# A nanobody against a YgjP-like metallopeptidase domain

The starting nanobody lay across a largely hydrophobic, helical patch of its target, a bacterial YgjP-like metallopeptidase domain-containing protein. All structures and changes in binding described here came from prediction, not measurement.

Target: MKQEVKTTKQHFKRWTDDEEMRWSVQQWATRMGVKIPNIRFQMMENQWGTMTPSGWLALDPMLLTMPKELGEYVIVHELTHLLAPNHGKIFKLFLYAYMPDWEEREQKLQGYSTPRA

Starting nanobody: QVQLVESGGGLVQAGGSLRLSCAASGSISSKFLMGWYRQAPGKQRELVAAIFYNGITDYADSVKGRFTISRDNAKNTVYLQMNSLKPGDTAVYYCNLISWGVTSTNEYWGQGTQVTVSS

Structure prediction before any mutation:
């Protein structure tokens, strides 16, 4: 399974640990005005994160090894499902409102392979 | 419970202007997204313009530079200023409100107002 990004910039910000990511989820949920979800870290095959029907936010722990901005994008993307369940125009408006550079982050994230994809 | 009342629609010649208003009655969360959608006969409803509680706006490409969305900070009212109208702008225009908080997200629609642009 390939997990390496071809372009390397050694100055990108990194996650210190999973507690920092949990704090980031809390801060983003508060900023966006949505319920702070319960969080679990679990390896996933075809996605980096998901909101479960029961209201849990599942995050792939491999995000902790990537530039911080990519994990932040996944967090905001999943929290946006609480505001707009479908990936239509409204969903993208919410993403833009809270994270104007979301498309750049998504493009960078697509350069990473999930552990089982 | 929120009700949305649109006004300002009507018949106008191509090149003319109209100003739509949407007044929201009732209690609205401090976090909201208001917008205008339109639906022409035989077409899907499409977003025209939207404005967030923090002032961020967005527009459909087909109306950029001609339409301006704004709101009255003292009232729960949004406006759509429509300039340089074209026959292709003919549609029923609907006001939409999404209001959210920690427990729920609520969506409301107005009844619609007809805009007809004659050539």
């Amino acid at each position: 399974m390939k997990q390496e990004v071809k372009t390397t910039k050694q100055h990108f910000k990194r996650w210190t640990d999973d507690e920092e990511m949990r704090w980031s989820v809390q801060q983003w949920a508060t900023r966006m005005g949505v319920k702070i979800p319960n969080i679990r870290f679990q390896m996933m095959e075809n996605q980096w994160g998901t909101m479960t029907p029961s209201g849990w936010l599942a995050l792939d722990p491999m995000l902790l090894t990537m530039p911080k901005e990519l994990g932040e994008y996944v967090i905001v993307h999943e929290l946006t499902h609480l505001l707009a369940p479908n990936h239509g125009k409204i969903f993208k408006l919410f993403l833009y409102a809270y994270m104007p550079d979301w498309e750049e982050r998504e493009q960078k994230l697509q350069g990473y392979s999930t552990p089982r994809a | 419970q929120v009700q949305l009342v649109e006004s300002g629609g009507g018949l106008v010649q191509a090149g003319g202007s109209l100003r739509l208003s949407c007044a929201a009655s009732g209690s609205i969360s401090s976090k909201f997204l208001m917008g205008w959608y339109r639906q022409a006969p035989g077409k899907q409803r499409e977003l025209v313009a939207a404005i967030f509680y923090n002032g961020i706006t967005d527009y459909a490409d087909s109306v950029k530079g001609r339409f301006t969305i704004s709101r009255d900070n003292a009232k729960n009212t949004v406006y759509l200023q429509m300039n340089s109208l074209k026959p292709g702008d003919t549609a029923v225009y609907y006001c939409n409100l999404i209001s959210w908080g920690v427990t729920s997200t609520n969506e409301y629609w107005g009844q619609g107002t007809q805009v007809t642009v004659s050539s």

Numbering runs sequentially along each chain, with no antibody scheme. The nanobody's Leu33, Phe52, Ile98 and Trp100 gathered around target Phe94, while its Leu47, Ile56 and Asp58 covered nearby parts of the same helix. Hydrogen bonds joined nanobody Tyr53 to target Tyr98, and nanobody Trp100 and Thr105 to the backbone of target Met32 and Leu82, respectively. This was the initial working design, on which mutations were tried.

## CDR2 and the helical face

The mutation p.Asp58Ser was predicted to impair binding. Asp58 had rested against target Leu93, and with serine the nanobody had no reliable placement. Lost reach or charge might have mattered, but the contacts did not settle the cause.

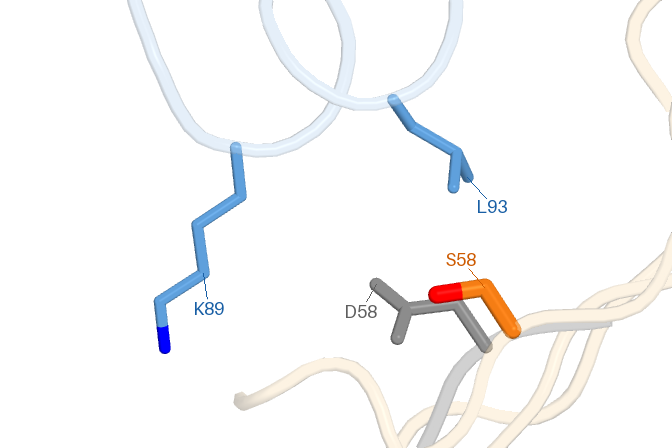
The site of p.Asp58Ser with target Lys89 and Leu93, showing the old side chain in gray, the new in orange and target residues in blue. Each close-up shows one of several predicted models, with close polar atoms joined by dashes; the description keeps to bonds found in a majority of the models.

With p.Lys31Glu + p.Ile56Tyr, predicted affinity fell sharply. Lys31 had lain against target Met32 and Gly33, and Ile56 against target Tyr96 and Ala97. The model found no convincing arrangement, and either the reversed charge or the bulky ring could have been responsible.

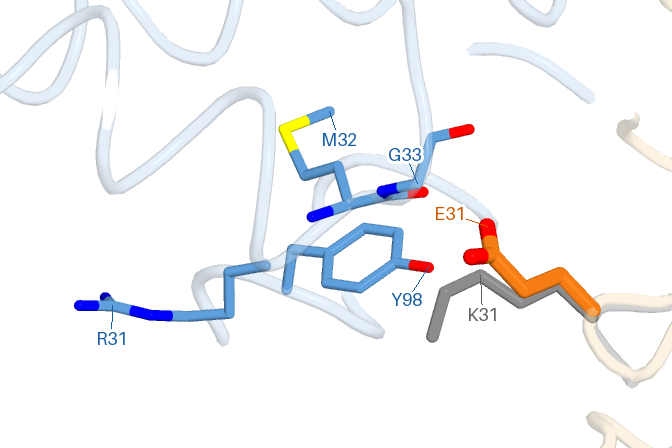
The p.Lys31Glu mutation, overlaid on the earlier pose, with target Arg31, Met32, Gly33 and Tyr98.

The pair p.Phe52Ser + p.Tyr53His was predicted to bind far worse. Phe52 had covered target Leu93, Phe94 and Ala97, while Tyr53 hydrogen-bonded to target Tyr98. Smaller, more polar residues probably left that surface poorly covered, though the variant's position was too uncertain to tell.

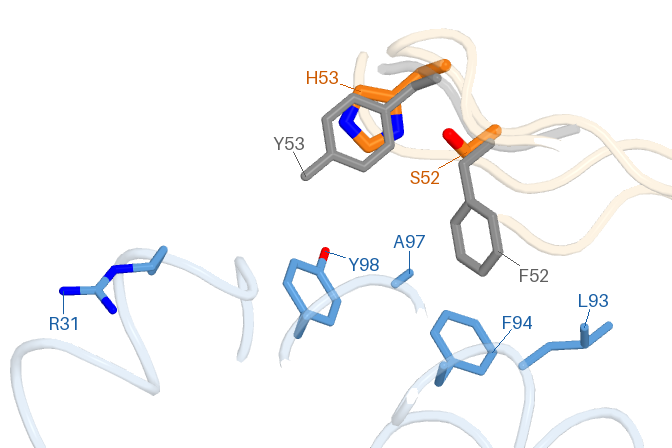
The p.Phe52Ser + p.Tyr53His variant, overlaid on the earlier pose, with target Arg31, Leu93, Phe94, Ala97 and Tyr98.

Next, p.Phe52Trp was predicted to impair binding severely, leaving no trustworthy complex. Tryptophan kept the aromatic character, so its larger ring may simply have been too much for the space beside target Phe94 and Ala97.

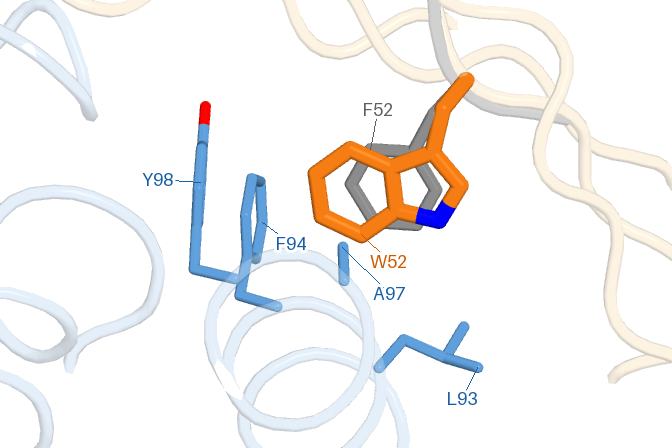
The p.Phe52Trp mutation, overlaid on the earlier pose, with target Leu93, Phe94, Ala97 and Tyr98.

Predicted affinity also fell with p.Phe52Ile, though less steeply, and the binding mode was unresolved. Isoleucine is hydrophobic but shorter and branched, and in these surroundings it may not have replaced the ring's packing. The starting sequence remained the working design.

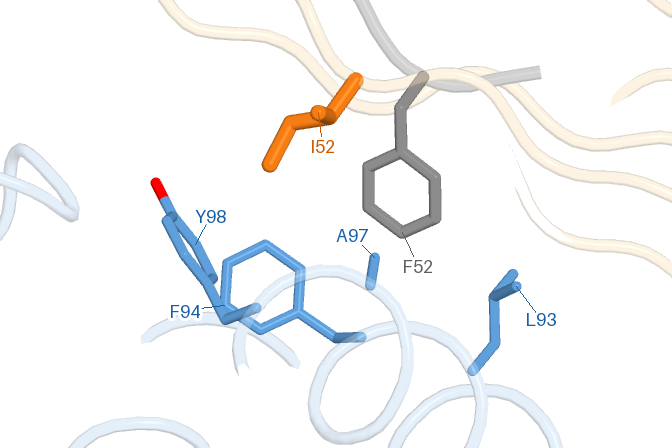
The site of p.Phe52Ile with target Leu93, Phe94, Ala97 and Tyr98.

## Around target Phe94 and Lys89

In CDR3, p.Ile98Leu was predicted to improve binding, and it entered the working design. Both side chains packed against target Phe94, but leucine branches farther from the backbone and perhaps fitted the ring more comfortably. The gain came despite the loss of nanobody Thr105's hydrogen bond to target Leu82.

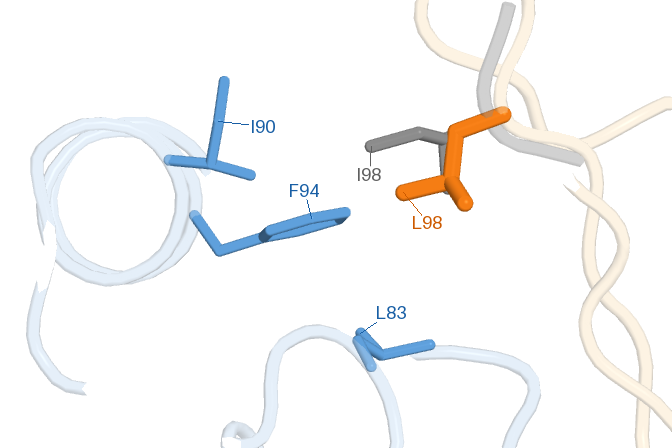
The site of p.Ile98Leu with target Leu83, Ile90 and Phe94.

The mutation p.Asp58Glu left predicted affinity about the same and was not kept. In the updated working design, Asp58 formed a salt bridge with target Lys89 as well as touching target Leu93. The longer glutamate did both too, adding nothing evident.

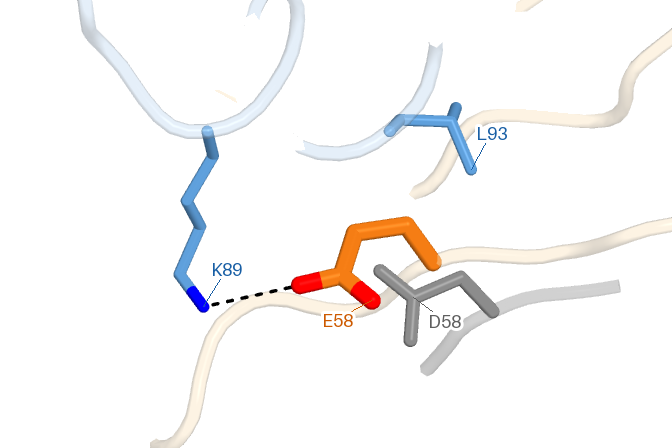
The site of p.Asp58Glu with target Lys89 and Leu93.

With p.Tyr53Val + p.Asp58Gly, predicted binding was again essentially unchanged, and the working design stood. Valine made no lasting contact in place of the hydrogen bond to target Tyr98, while glycine lost the salt bridge and only grazed target Leu93. Those polar contacts seemed dispensable here, perhaps because water competes well for exposed partners.

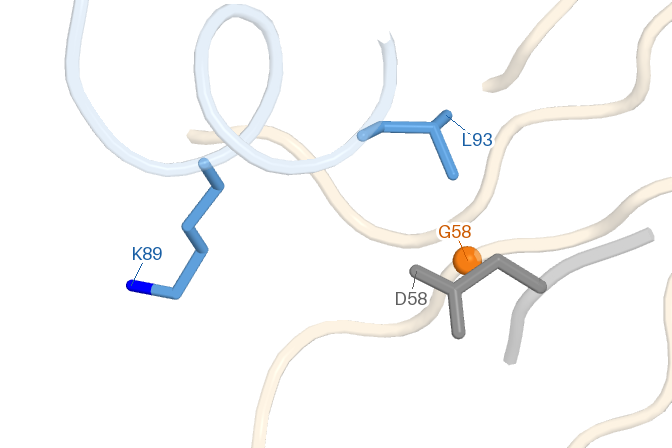
The site of p.Asp58Gly with target Lys89 and Leu93.

The combination p.Phe52Gln + p.Trp100Tyr was predicted to bind much worse and yielded no dependable structure. Both original residues had pressed on target Phe94, and Trp100 had also reached target Leu83 and hydrogen-bonded to the target's Met32 backbone. A polar amide and a smaller ring could each have disturbed this cluster.

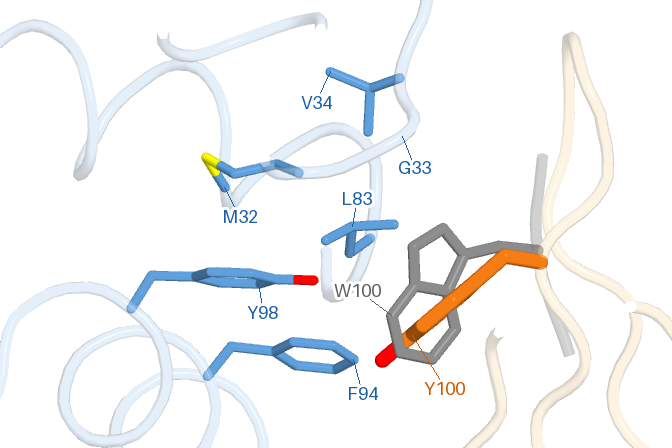
The p.Trp100Tyr mutation, overlaid on the earlier pose, with target Met32, Gly33, Val34, Leu83, Phe94 and Tyr98.

In CDR1, p.Leu33Phe caused a large fall in predicted affinity. Leu33 had nestled among target Ile90, Leu93 and Phe94, whereas the variant could not be placed with confidence. A rigid ring probably overfilled this spot.

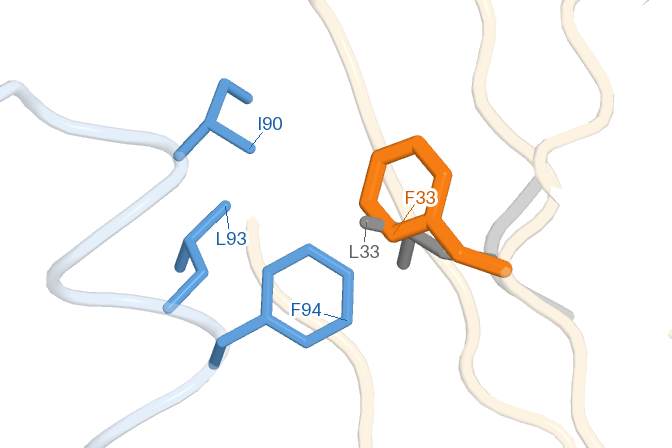
The site of p.Leu33Phe with target Ile90, Leu93 and Phe94.

## The CDR2 and CDR3 contacts

Together, p.Asp58Glu + p.Val102Pro were predicted to improve binding, and both joined the working design. Glu58 preserved the contacts with target Lys89 and Leu93, and nanobody Asp61 gained a salt bridge to that lysine. Pro102 gave up valine's backbone hydrogen bond with target Gly33, merely brushing the target's Gly33 to Lys35 loop. Since glutamate alone had been neutral, proline or the pairing likely helped, possibly by stiffening CDR3.

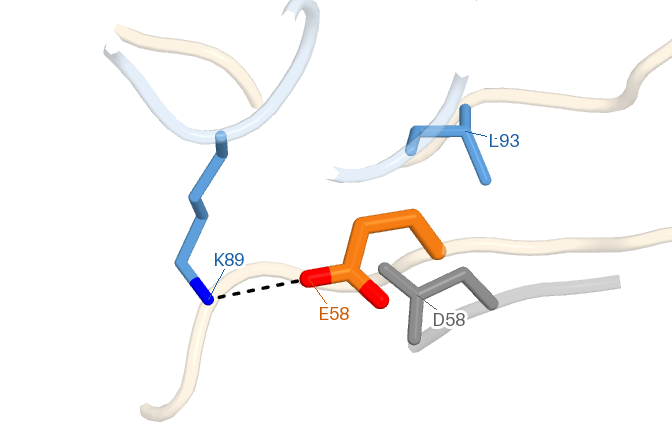
The site of p.Asp58Glu with target Lys89 and Leu93.

The design carrying p.Phe52Asp + p.Pro102Thr was predicted to bind far worse, with no credible docked position. Phe52 had by then been touching target Phe94, Ala97 and Tyr98, where burying a charge would be costly. Threonine also removed proline's constraint beside the target loop, so the effects could not be separated.

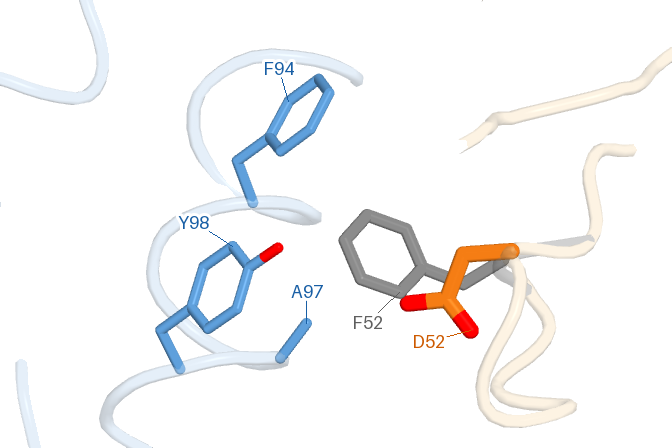
The p.Phe52Asp mutation, overlaid on the earlier pose, with target Phe94, Ala97 and Tyr98.

On this working design, p.Phe52Ile raised predicted affinity and was carried forward. Isoleucine retained the packing on target Phe94 but not on Ala97 or Tyr98, and nanobody Glu58 lost its salt bridge. These contacts did not explain the gain. The same mutation had been unfavorable at the start, so its effect apparently depended on the changes made since.

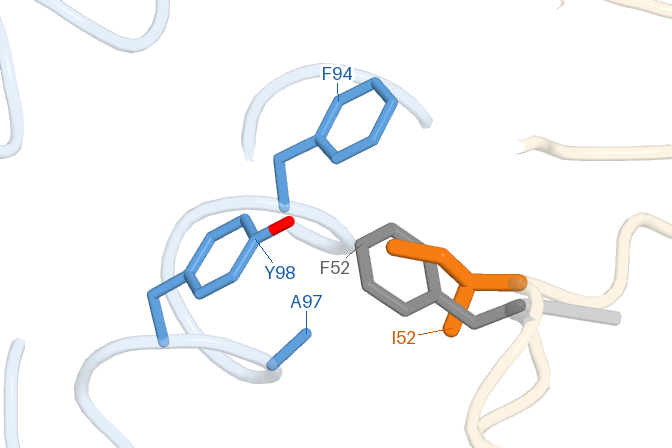
The site of p.Phe52Ile with target Phe94, Ala97 and Tyr98.

Predicted affinity dropped steeply with p.Ala50Asp + p.Asn54Ser, and the pose became uncertain. Ala50 had only skimmed target Ile90 and Leu93, as Asn54 had target Ala97. A charge beside those hydrophobic residues was a plausible cause, although neither mutation was tested alone.

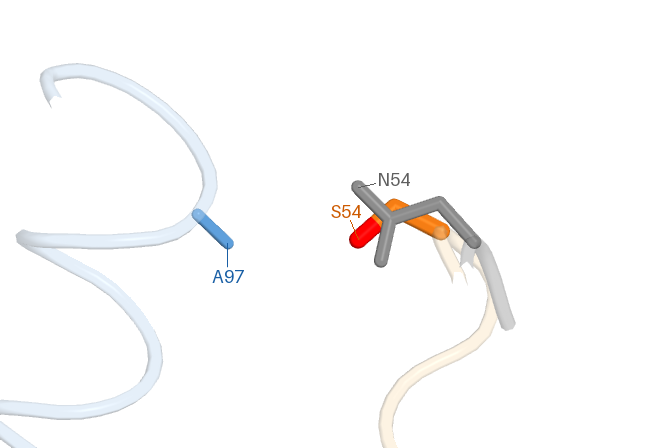
The p.Asn54Ser mutation, overlaid on the earlier pose, with target Ala97.

The mutation p.Ile56Trp was predicted to impair binding. Tryptophan still lay against target Tyr96 and Ala97 but lost isoleucine's packing on target Leu93, even as nanobody Glu58 regained its salt bridge. The compact side chain seemed to follow the helix better, in keeping with the earlier tyrosine-bearing design.

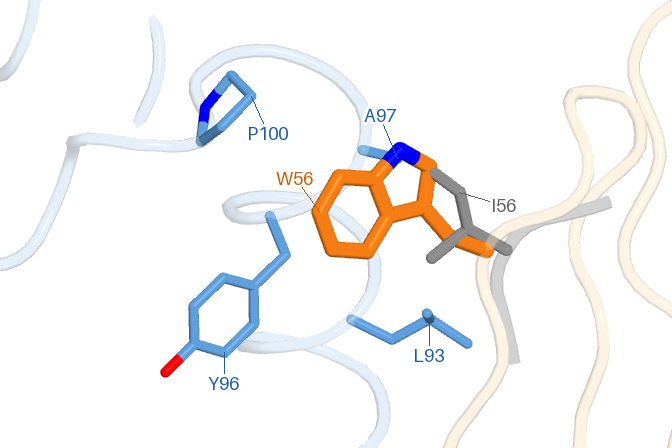
The site of p.Ile56Trp with target Leu93, Tyr96, Ala97 and Pro100.

The design with p.Gly101Thr + p.Thr105Ile was predicted to bind better and became the working design. Thr101 lightly touched target Gly33, where glycine had grazed both Gly33 and Val34. Ile105 extended threonine's faint contact with target Leu82 to Leu83, and nanobody Pro102 settled against target Gly33. A firmer loop or a more hydrophobic edge might have helped, but neither mutation could be credited alone.

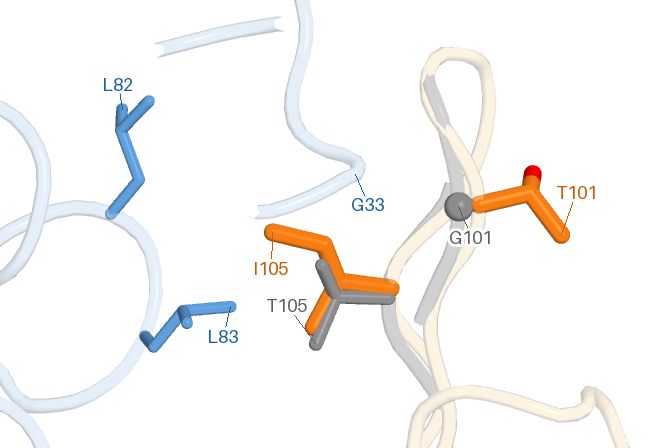
The sites of p.Gly101Thr + p.Thr105Ile with target Gly33, Leu82 and Leu83.

## The interface as a whole

That last design was the best overall, with a confidently modelled interface and far better predicted binding than the start. It carried p.Phe52Ile + p.Asp58Glu + p.Ile98Leu + p.Gly101Thr + p.Val102Pro + p.Thr105Ile.

Final nanobody: QVQLVESGGGLVQAGGSLRLSCAASGSISSKFLMGWYRQAPGKQRELVAAIIYNGITEYADSVKGRFTISRDNAKNTVYLQMNSLKPGDTAVYYCNLLSWTPTSINEYWGQGTQVTVSS

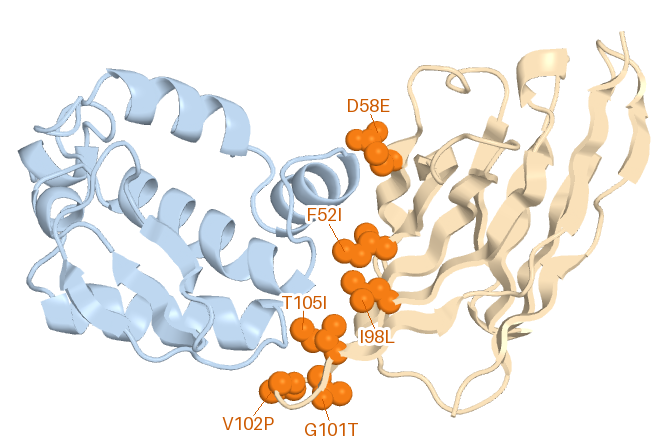
The whole final complex, with the target in pale blue, the nanobody in pale orange and side chains that differ from the start as orange spheres.

The predictions favored closely fitted hydrophobic side chains around target Phe94: leucine at nanobody positions 33 and 98 and, once the other mutations were present, isoleucine at 52. Nanobody Trp100 completed that cluster and hydrogen-bonded to the target's Met32 backbone, while nanobody Leu47 and Ile56 covered the helix from target Lys89 to Ala97.

At the edges, the favored designs placed the nanobody's acidic Glu58 and Asp61 near target Lys89, and its Thr101, Pro102 and Ile105 toward target Gly33, Leu82 and Leu83. Individual polar contacts appeared to count for less than fit. The predictions argued against larger rings at nanobody positions 33, 52 and 56 and, less certainly because those mutations came in pairs, against polar or charged residues at 50 and 52.